Q: The target is an L,D-transpeptidase from Alphaproteobacteria.

Target sequence: MPRRMIVIAAVAAWLGGLASAQADVVVTVDKSAQRLSVAVDGFTRYRWPVSTARRGYRTPNGSYRPQWLARKWFSTIYDGSPMPYSIFFNGGYAIHGSYEISRLGRPASHGCIRLHPANAAVLFALVQANMQDTQIIVTGDRPPAPARVRGEAKQSRGEGRRPRGFQDIF

Starting minibinder: DELEEVFEKSKEVLKRYGRNFDLHVFEVETPEGKFLAMIYDKDRDRLKIVLVKSVEDVEEKLKEVLNQ

Structure prediction before any mutation:
């Protein structure tokens, strides 16, 4: 009977030789692995499952800075469905919490990068404290969609309209 | 709260343009404004993003981006 692996990270703080007046935060989103890692001052502190754009949508690769941080929002499209702890990094693209927990770890969004809300809260606080010293890297390629989903895919938007609009991003 | 007021006021302003808009308003922390409005014009397939300081600022800011 396999026991659930509990990440034991309660060890004392690293005294890693860089007592910086500011922390360098590097957020790396690996679309191929559907994972987000957070390095602080060169040391990886977190590695979390994420969900990026599903087939037919894009989470664009690149190196970005956080633009805006938002805890709450309203929309004419969603019935107040929250994007808790939103970190906007490229116009309408954001890293944010999602209550669709079962979808994390595989592509499911319309463009944004979804995290478990607890992990989004941690990232949000870290980025908020280090806004000027945060880099967000999006890399890799979306893994293939599950076979049985293909029959319902609207289409990949191969002729894509520009811009695709805000709802096409979430 | 003020986020909801900004959202409702923004919807009111957008109705006057008679176009088919989707609106999202986020509470943000910037020197340029406390609210981020993302306005998608479905008829023109164009996204506008504007920072708004308060509910009183909504009409001026939305008109600036919609009249461009």
């Amino acid at each position: 009977m396999p026991r659930r692996m509990i990440v034991i990270a309660a060890v004392a703080a690293w005294l890693g030789g860089l007592a910086s007046a500011q922390a360098d935060v590097v957020v790396t989103v690996d679309k191929s692995a559907q994972r987000l890692s957070v390095a602080v001052d060169g040391f990886t502190r977190y590695r979390w499952p994420v969900s990026t754009a599903r087939r037919g949508y894009r989470t664009p690769n690149g190196s970005y800075r956080p633009q805006w941080l938002a805890r709450k929002w309203f929309s004419t499209i969603y019935d107040g469905s929250p994007m808790p702890y939103s970190i906007f990094f490229n116009g309408g693209y954001a890293i944010h919490g999602s209550y669709e927990i079962s979808r994390l770890g595989r592509p499911a969004s319309h463009g944004c990068i979804r995290l478990h809300p607890a992990n989004a809260a941690v990232l949000f606080a870290l980025v908020q404290a280090n806004m000027q010293d945060t880099q967000i890297i999006v890399t890799g390629d979306r893994p293939p969609a599950p076979a049985r989903v293909r029959g319902e895919a609207k289409q990949s938007r191969g002729e894509g309209r520009r811009p695709r609009g805000f709802q096409d991003i979430f | 709260d003020e986020l909801e007021e900004v959202f409702e006021k923004s919807k009111e302003v957008l109705k006057r343009y008679g176009r088919n808009f989707d609106l999202h308003v986020f509470e943000v922390e910037t020197p340029e404004g406390k609210f981020l409005a993302m306005i998608y014009d479905k008829d023109r397939d164009r996204l506008k993003i504007v920072l708004v300081k308060s509910v009183e600022d909504v009409e001026e800011k939305l008109k600036e981006v919609l009249n461009q």

A: All structures and binding outcomes here are computed predictions, not measurements.

Q: What does V28F+P31L do, in a loop of the binder?

A: This mutant is predicted to stabilize the complex and becomes the working design. Val28 only grazes the target's Trp68, Leu69 and Ala70, whereas the larger Phe28 rests against them. Position 31 makes no lasting contact either way. Better hydrophobic coverage is a plausible cause, though neither swap is tested alone.

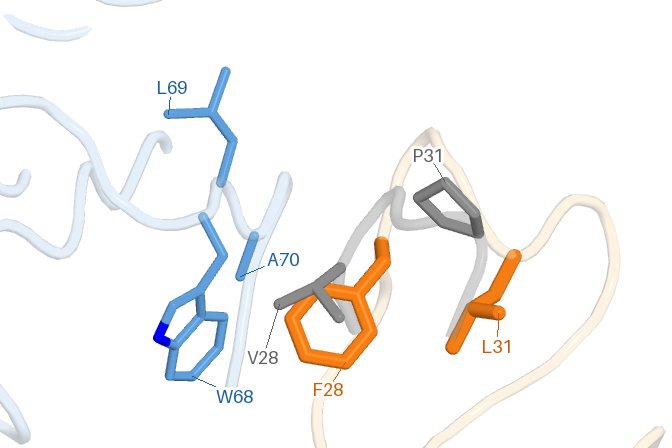
V28F+P31L beside target Trp68, Leu69 and Ala70, with old side chains gray, new ones orange and target residues blue. In every panel, a dashed line is a polar contact in that particular model; the discussion ignores those that don't recur across predictions.

Q: How does L3A+E27I fare?

A: It ranks far worse, with no reliable binding arrangement predicted. In the working design, Leu3 of the first helix leans on target Lys72 and Phe74, while Glu27 of the first strand makes backbone hydrogen bonds to target Arg71 and Lys72. Shrinking one and removing the other's charge could both matter.

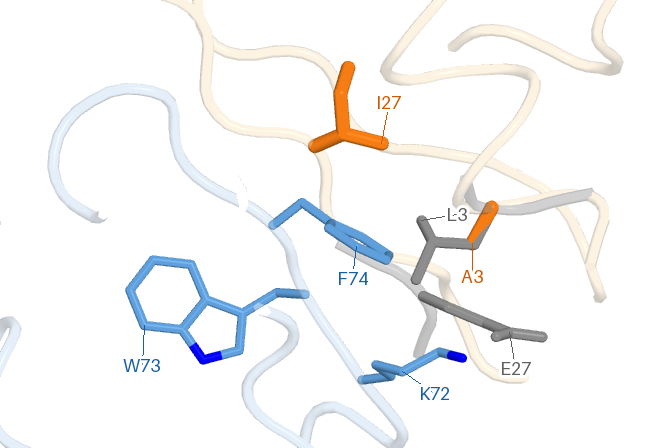
L3A+E27I overlaid on the earlier pose, near target Lys72, Trp73 and Phe74.

Q: And F7Y+E27Y?

A: A large predicted loss, leaving the binder's placement uncertain. Phe7, also in the first helix, lies against target Phe74, Ser75, Thr76 and Gly80. An added hydroxyl may fit poorly there, but the simultaneous loss of Glu27 clouds the cause.

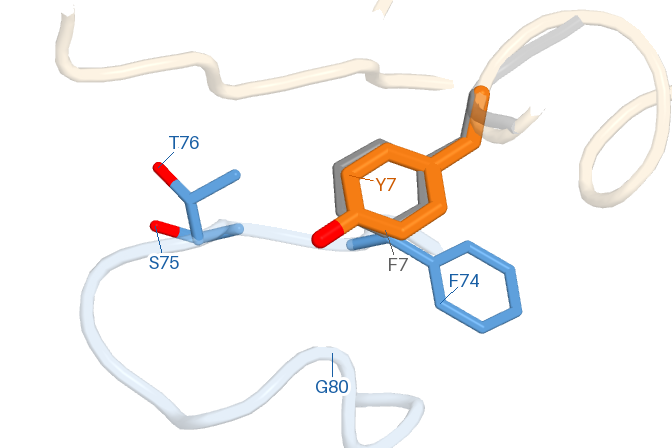
F7Y overlaid on the earlier pose, near target Phe74, Ser75, Thr76 and Gly80.

Q: What about E4L+H24F+F26M+E29H?

A: It is a much poorer predicted binder, with no dependable docking. It replaces Glu4 against target Phe74, His24 hydrogen-bonded to target Ser75, Phe26 among the target's aromatic rings, and Glu29 salt-bridged to target Arg71. No single swap can be blamed.

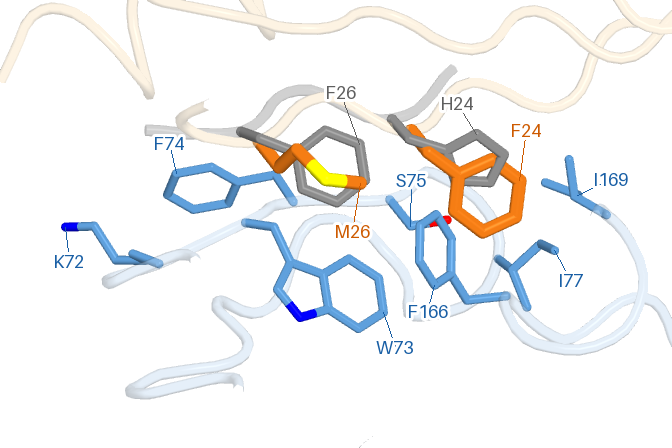
H24F and F26M near target Trp73, Ser75, Ile77 and Phe166.

Q: What happens with M38K, in the binder's second strand?

A: It is predicted to destabilize the complex greatly. Met38 touches target Phe170, while Lys38 finds no stable partner. The binder shifts, and its His24 and Phe26 lose target Phe166. A charge may suit this aromatic patch poorly, at least with these neighbors.

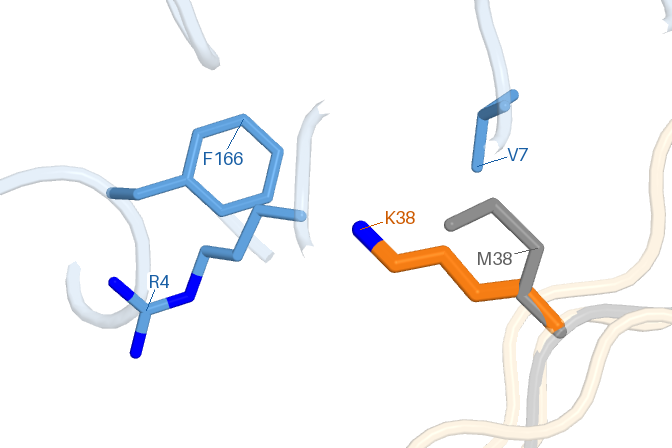
M38K with the old binder overlaid on the new pose, near target Arg4, Val7 and Phe166.

Q: And V25L, in the first strand?

A: That ranks far worse. The backbone bond to target Phe74 survives, but binder Phe26 trades target Phe166 for Ala70, and binder Phe28 loses target Leu69 and Ala70. The longer side chain may unsettle nearby packing in this setting.

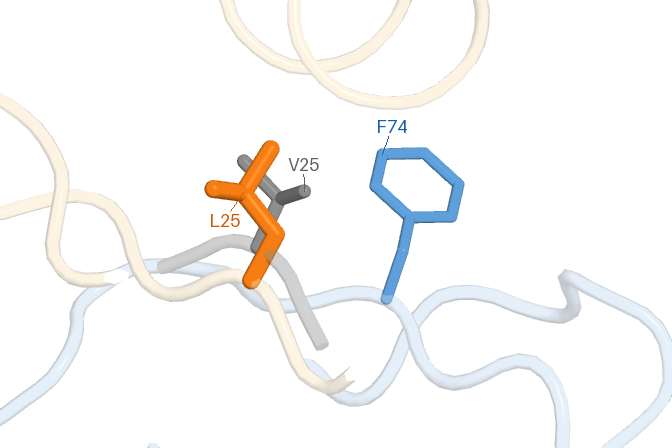
V25L beside target Phe74.

Q: What does E4R do in the first helix?

A: It gives a predicted gain and joins the working design. Both glutamate and arginine sit against target Phe74, so the contacts don't explain the difference. Arginine can interact favorably with aromatic rings, but that is conjecture here.

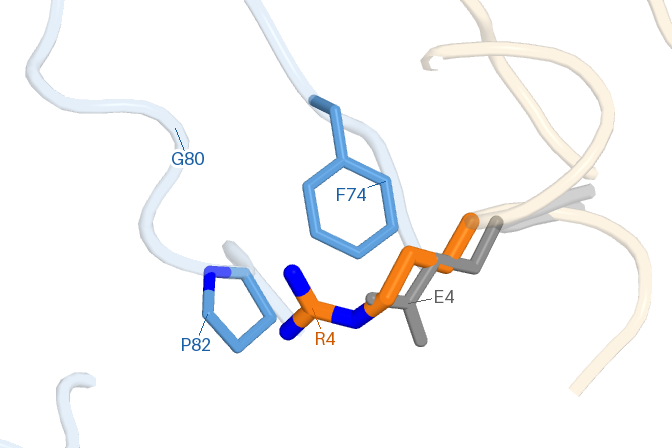
E4R near target Phe74, Gly80 and Pro82.

Q: How about R4M+F7L+E27Y+E29V?

A: The mutant is a far poorer predicted binder and has no trustworthy placement. It alters two helix residues covering target Phe74. It also removes Glu27, now salt-bridged to target Arg71, and Glu29, now hydrogen-bonded to target Gln128. Either the packing or the polar pairing could be the problem.

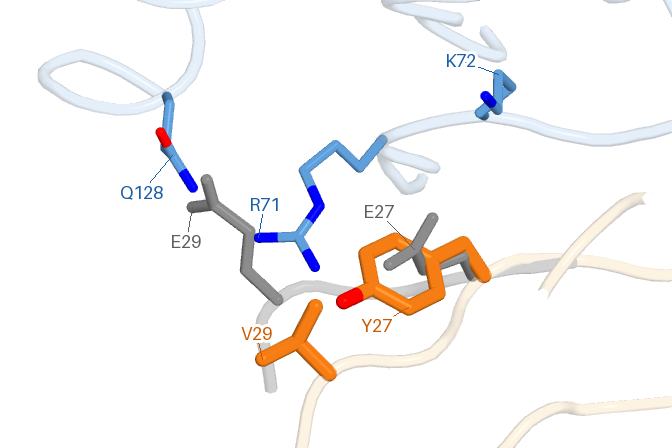
E27Y and E29V overlaid on the earlier pose, near target Arg71, Lys72 and Gln128.

Q: And E27I alone?

A: It ranks worse. The salt bridge to target Arg71 disappears, and the backbone at position 27 bonds to target Phe74 instead of Arg71 and Lys72. Binder Leu23 also loses its bonds to target Thr76. The strand seems to slip, suggesting that the glutamate helps keep it in register.

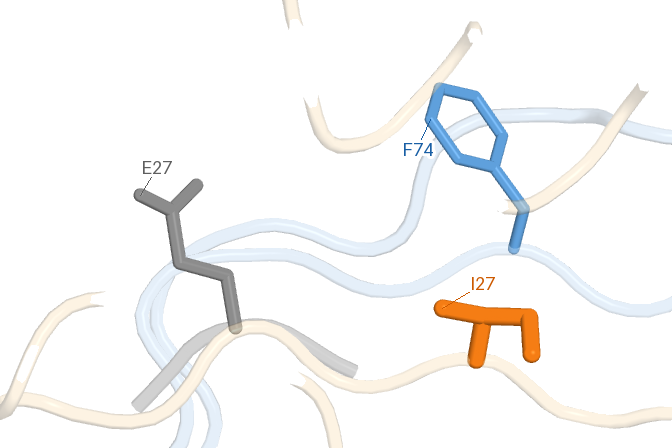
E27I with the old binder overlaid on the new pose, beside target Phe74.

Q: What comes of L3I+H24E+V25M+E27D?

A: A large predicted loss, with no convincing complex. The mutant reshapes Leu3 and three residues of the strand that runs along target Arg71 to Ser75. Asp27 keeps the charge with less reach, and Glu24 brings a charge to a site beside target Trp73 and Phe166. Their effects can't be separated.

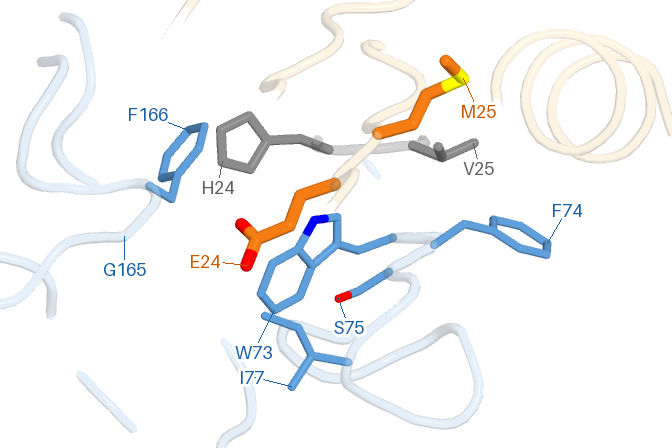
H24E and V25M near target Trp73, Phe74, Ser75 and Phe166.

Q: And L23M+F28Y+E29K+M38E?

A: It ranks far worse, and where it would sit is unclear. Leu23 normally bonds through its backbone to target Thr76, and Phe28 covers target Trp68 to Ala70. Lys29 might repel target Arg71, while Glu38 puts an acid where methionine meets target Phe166 and Phe170. Any of these could contribute.

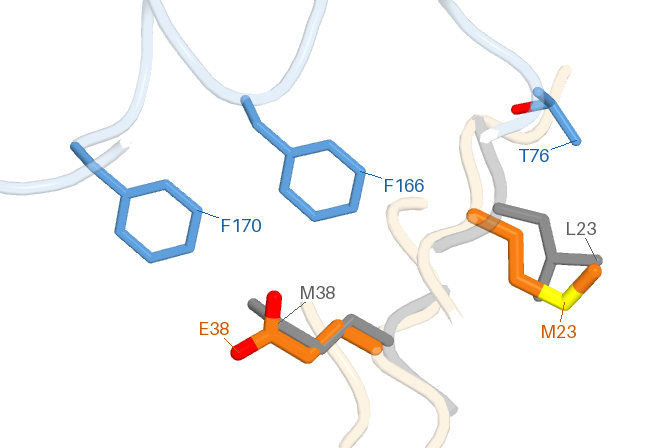
L23M and M38E near target Thr76, Phe166 and Phe170.

Q: What about H24N+V25L+M38K+I49M?

A: This is a better predicted binder and becomes the working design. Like histidine, Asn24 hydrogen-bonds to target Ser75, but its bonding extends to Trp73. It and binder Phe26 now touch target Phe170 instead of Phe166. Leu25 keeps the backbone bond to target Phe74, Lys38 only brushes the target, and Met49 has no persistent contact.

V25L and M38K each ranked far worse alone, so their effects appear to depend on context. Asn24 may help accommodate them, but no mutant isolates it.

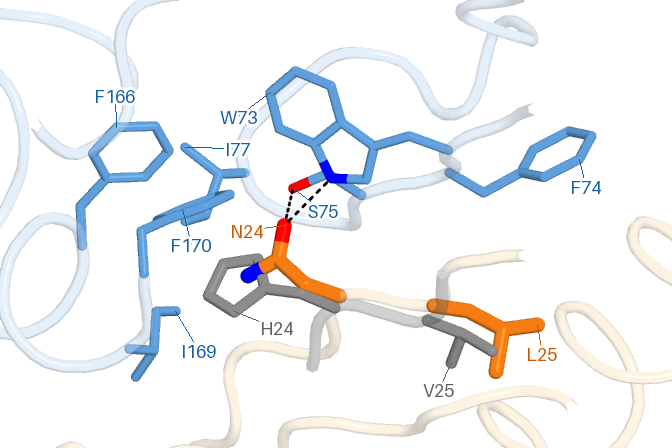
H24N and V25L near target Trp73, Phe74, Ser75 and Phe170.

Q: What does L3N do?

A: It is predicted to destabilize the complex severely, and no well-defined arrangement emerges. Leucine lies against target Lys72 and Phe74. Asparagine is similar in size but polar, so it probably cannot supply that hydrophobic contact.

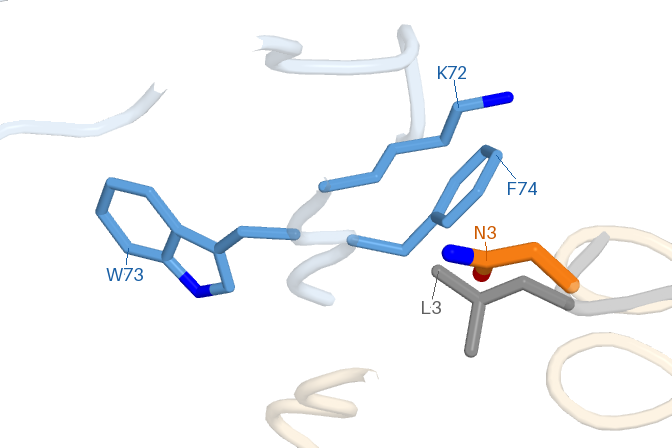
L3N overlaid on the earlier pose, near target Lys72, Trp73 and Phe74.

Q: And F26V, in the first strand?

A: The predicted loss is large. Phe26 reaches target Trp68, Ala70, Trp73, Phe88 and Phe170, while valine retains only Ala70 and Trp73. The binder moves, and its Glu27 loses the salt bridge to target Arg71. Valine is probably too small for this aromatic cluster.

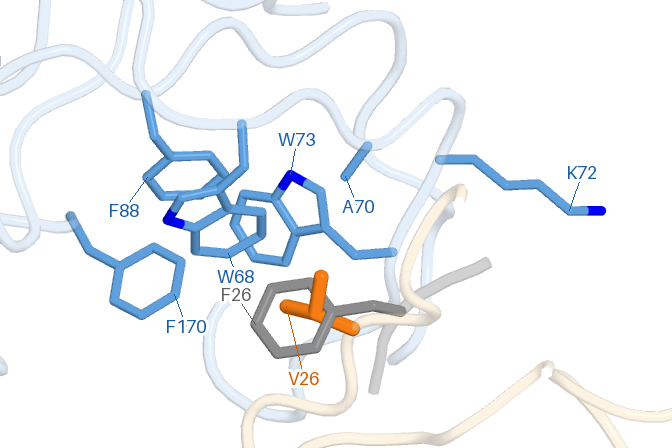
F26V among target Trp68, Ala70, Trp73, Phe88 and Phe170.

Q: How does E29A fare, in the loop after that strand?

A: It ranks far worse. Ala29 gains backbone bonds to target Leu69 and Arg71 and touches Phe124, but the hydrogen bond to target Gln128 is gone. Binder Phe28 also loses target Leu69 and Ala70, and Asn24 loses its bond to target Trp73. The new contacts apparently don't compensate.

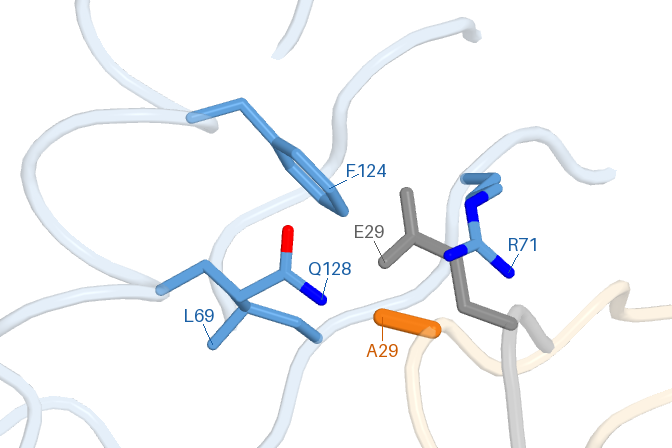
E29A near target Leu69, Arg71, Phe124 and Gln128.

Q: What about L23V+K38P?

A: It is a much poorer predicted binder, without a credible docking position. Leu23 makes backbone bonds to target Thr76, while Lys38 merely skims target Ile169 and Phe170. Proline lacks a backbone NH and may disrupt the binder's own sheet, though valine could contribute too.

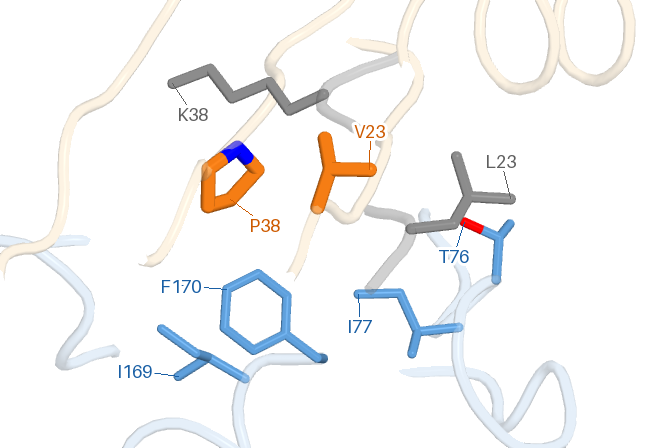
L23V+K38P near target Thr76, Ile77, Ile169 and Phe170.

Q: And L3Y?

A: A large predicted loss, with the binder's position unresolved. Tyrosine may be too bulky or polar for leucine's place against target Lys72 and Phe74. Together with L3N, this suggests a site selective for a medium-sized hydrophobic side chain.

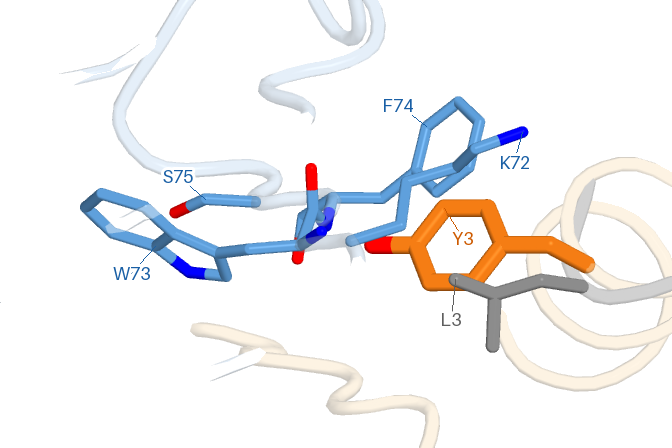
L3Y overlaid on the earlier pose, near target Lys72, Trp73, Phe74 and Ser75.

Q: Which design ranks best overall?

A: The one carrying E4R+H24N+V25L+V28F+P31L+M38K+I49M. It ranks far better than the start, and its interface is predicted with confidence.

Final sequence: DELREVFEKSKEVLKRYGRNFDLNLFEFETLEGKFLAKIYDKDRDRLKMVLVKSVEDVEEKLKEVLNQ

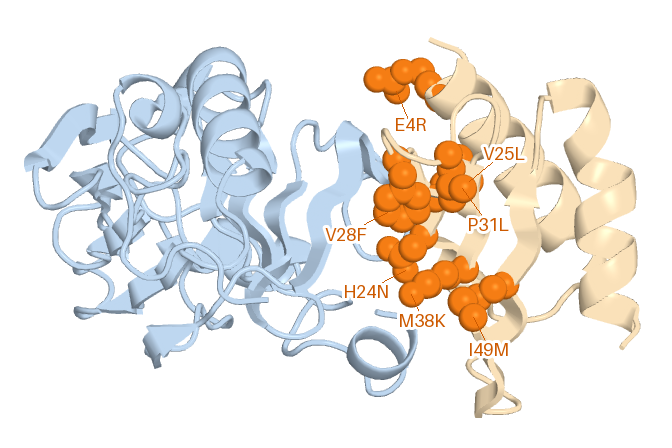
The whole final complex, with the target pale blue, the binder pale orange and side chains changed from the start as orange spheres.

Q: What does this target want from a binder?

A: The predictions favor a strand paired with target Arg71 to Thr76 through the backbone of binder positions 23, 25 and 27. They favor large aromatic side chains at 26, among target Trp68, Trp73, Phe88 and Phe170, and probably at 28, over Trp68 to Ala70. Position 24 suits a neutral hydrogen-bonding side chain facing target Ser75. Glutamates at 27 and 29 suit target Arg71 and Gln128. From the helix, Leu3, Arg4 and Phe7 cover target Phe74.

The predictions argue against a polar or bulky residue at 3, a small one at 26, and losing either glutamate. Leu25 and Lys38 are favored only in combination with the accompanying swaps, so they should not be copied singly.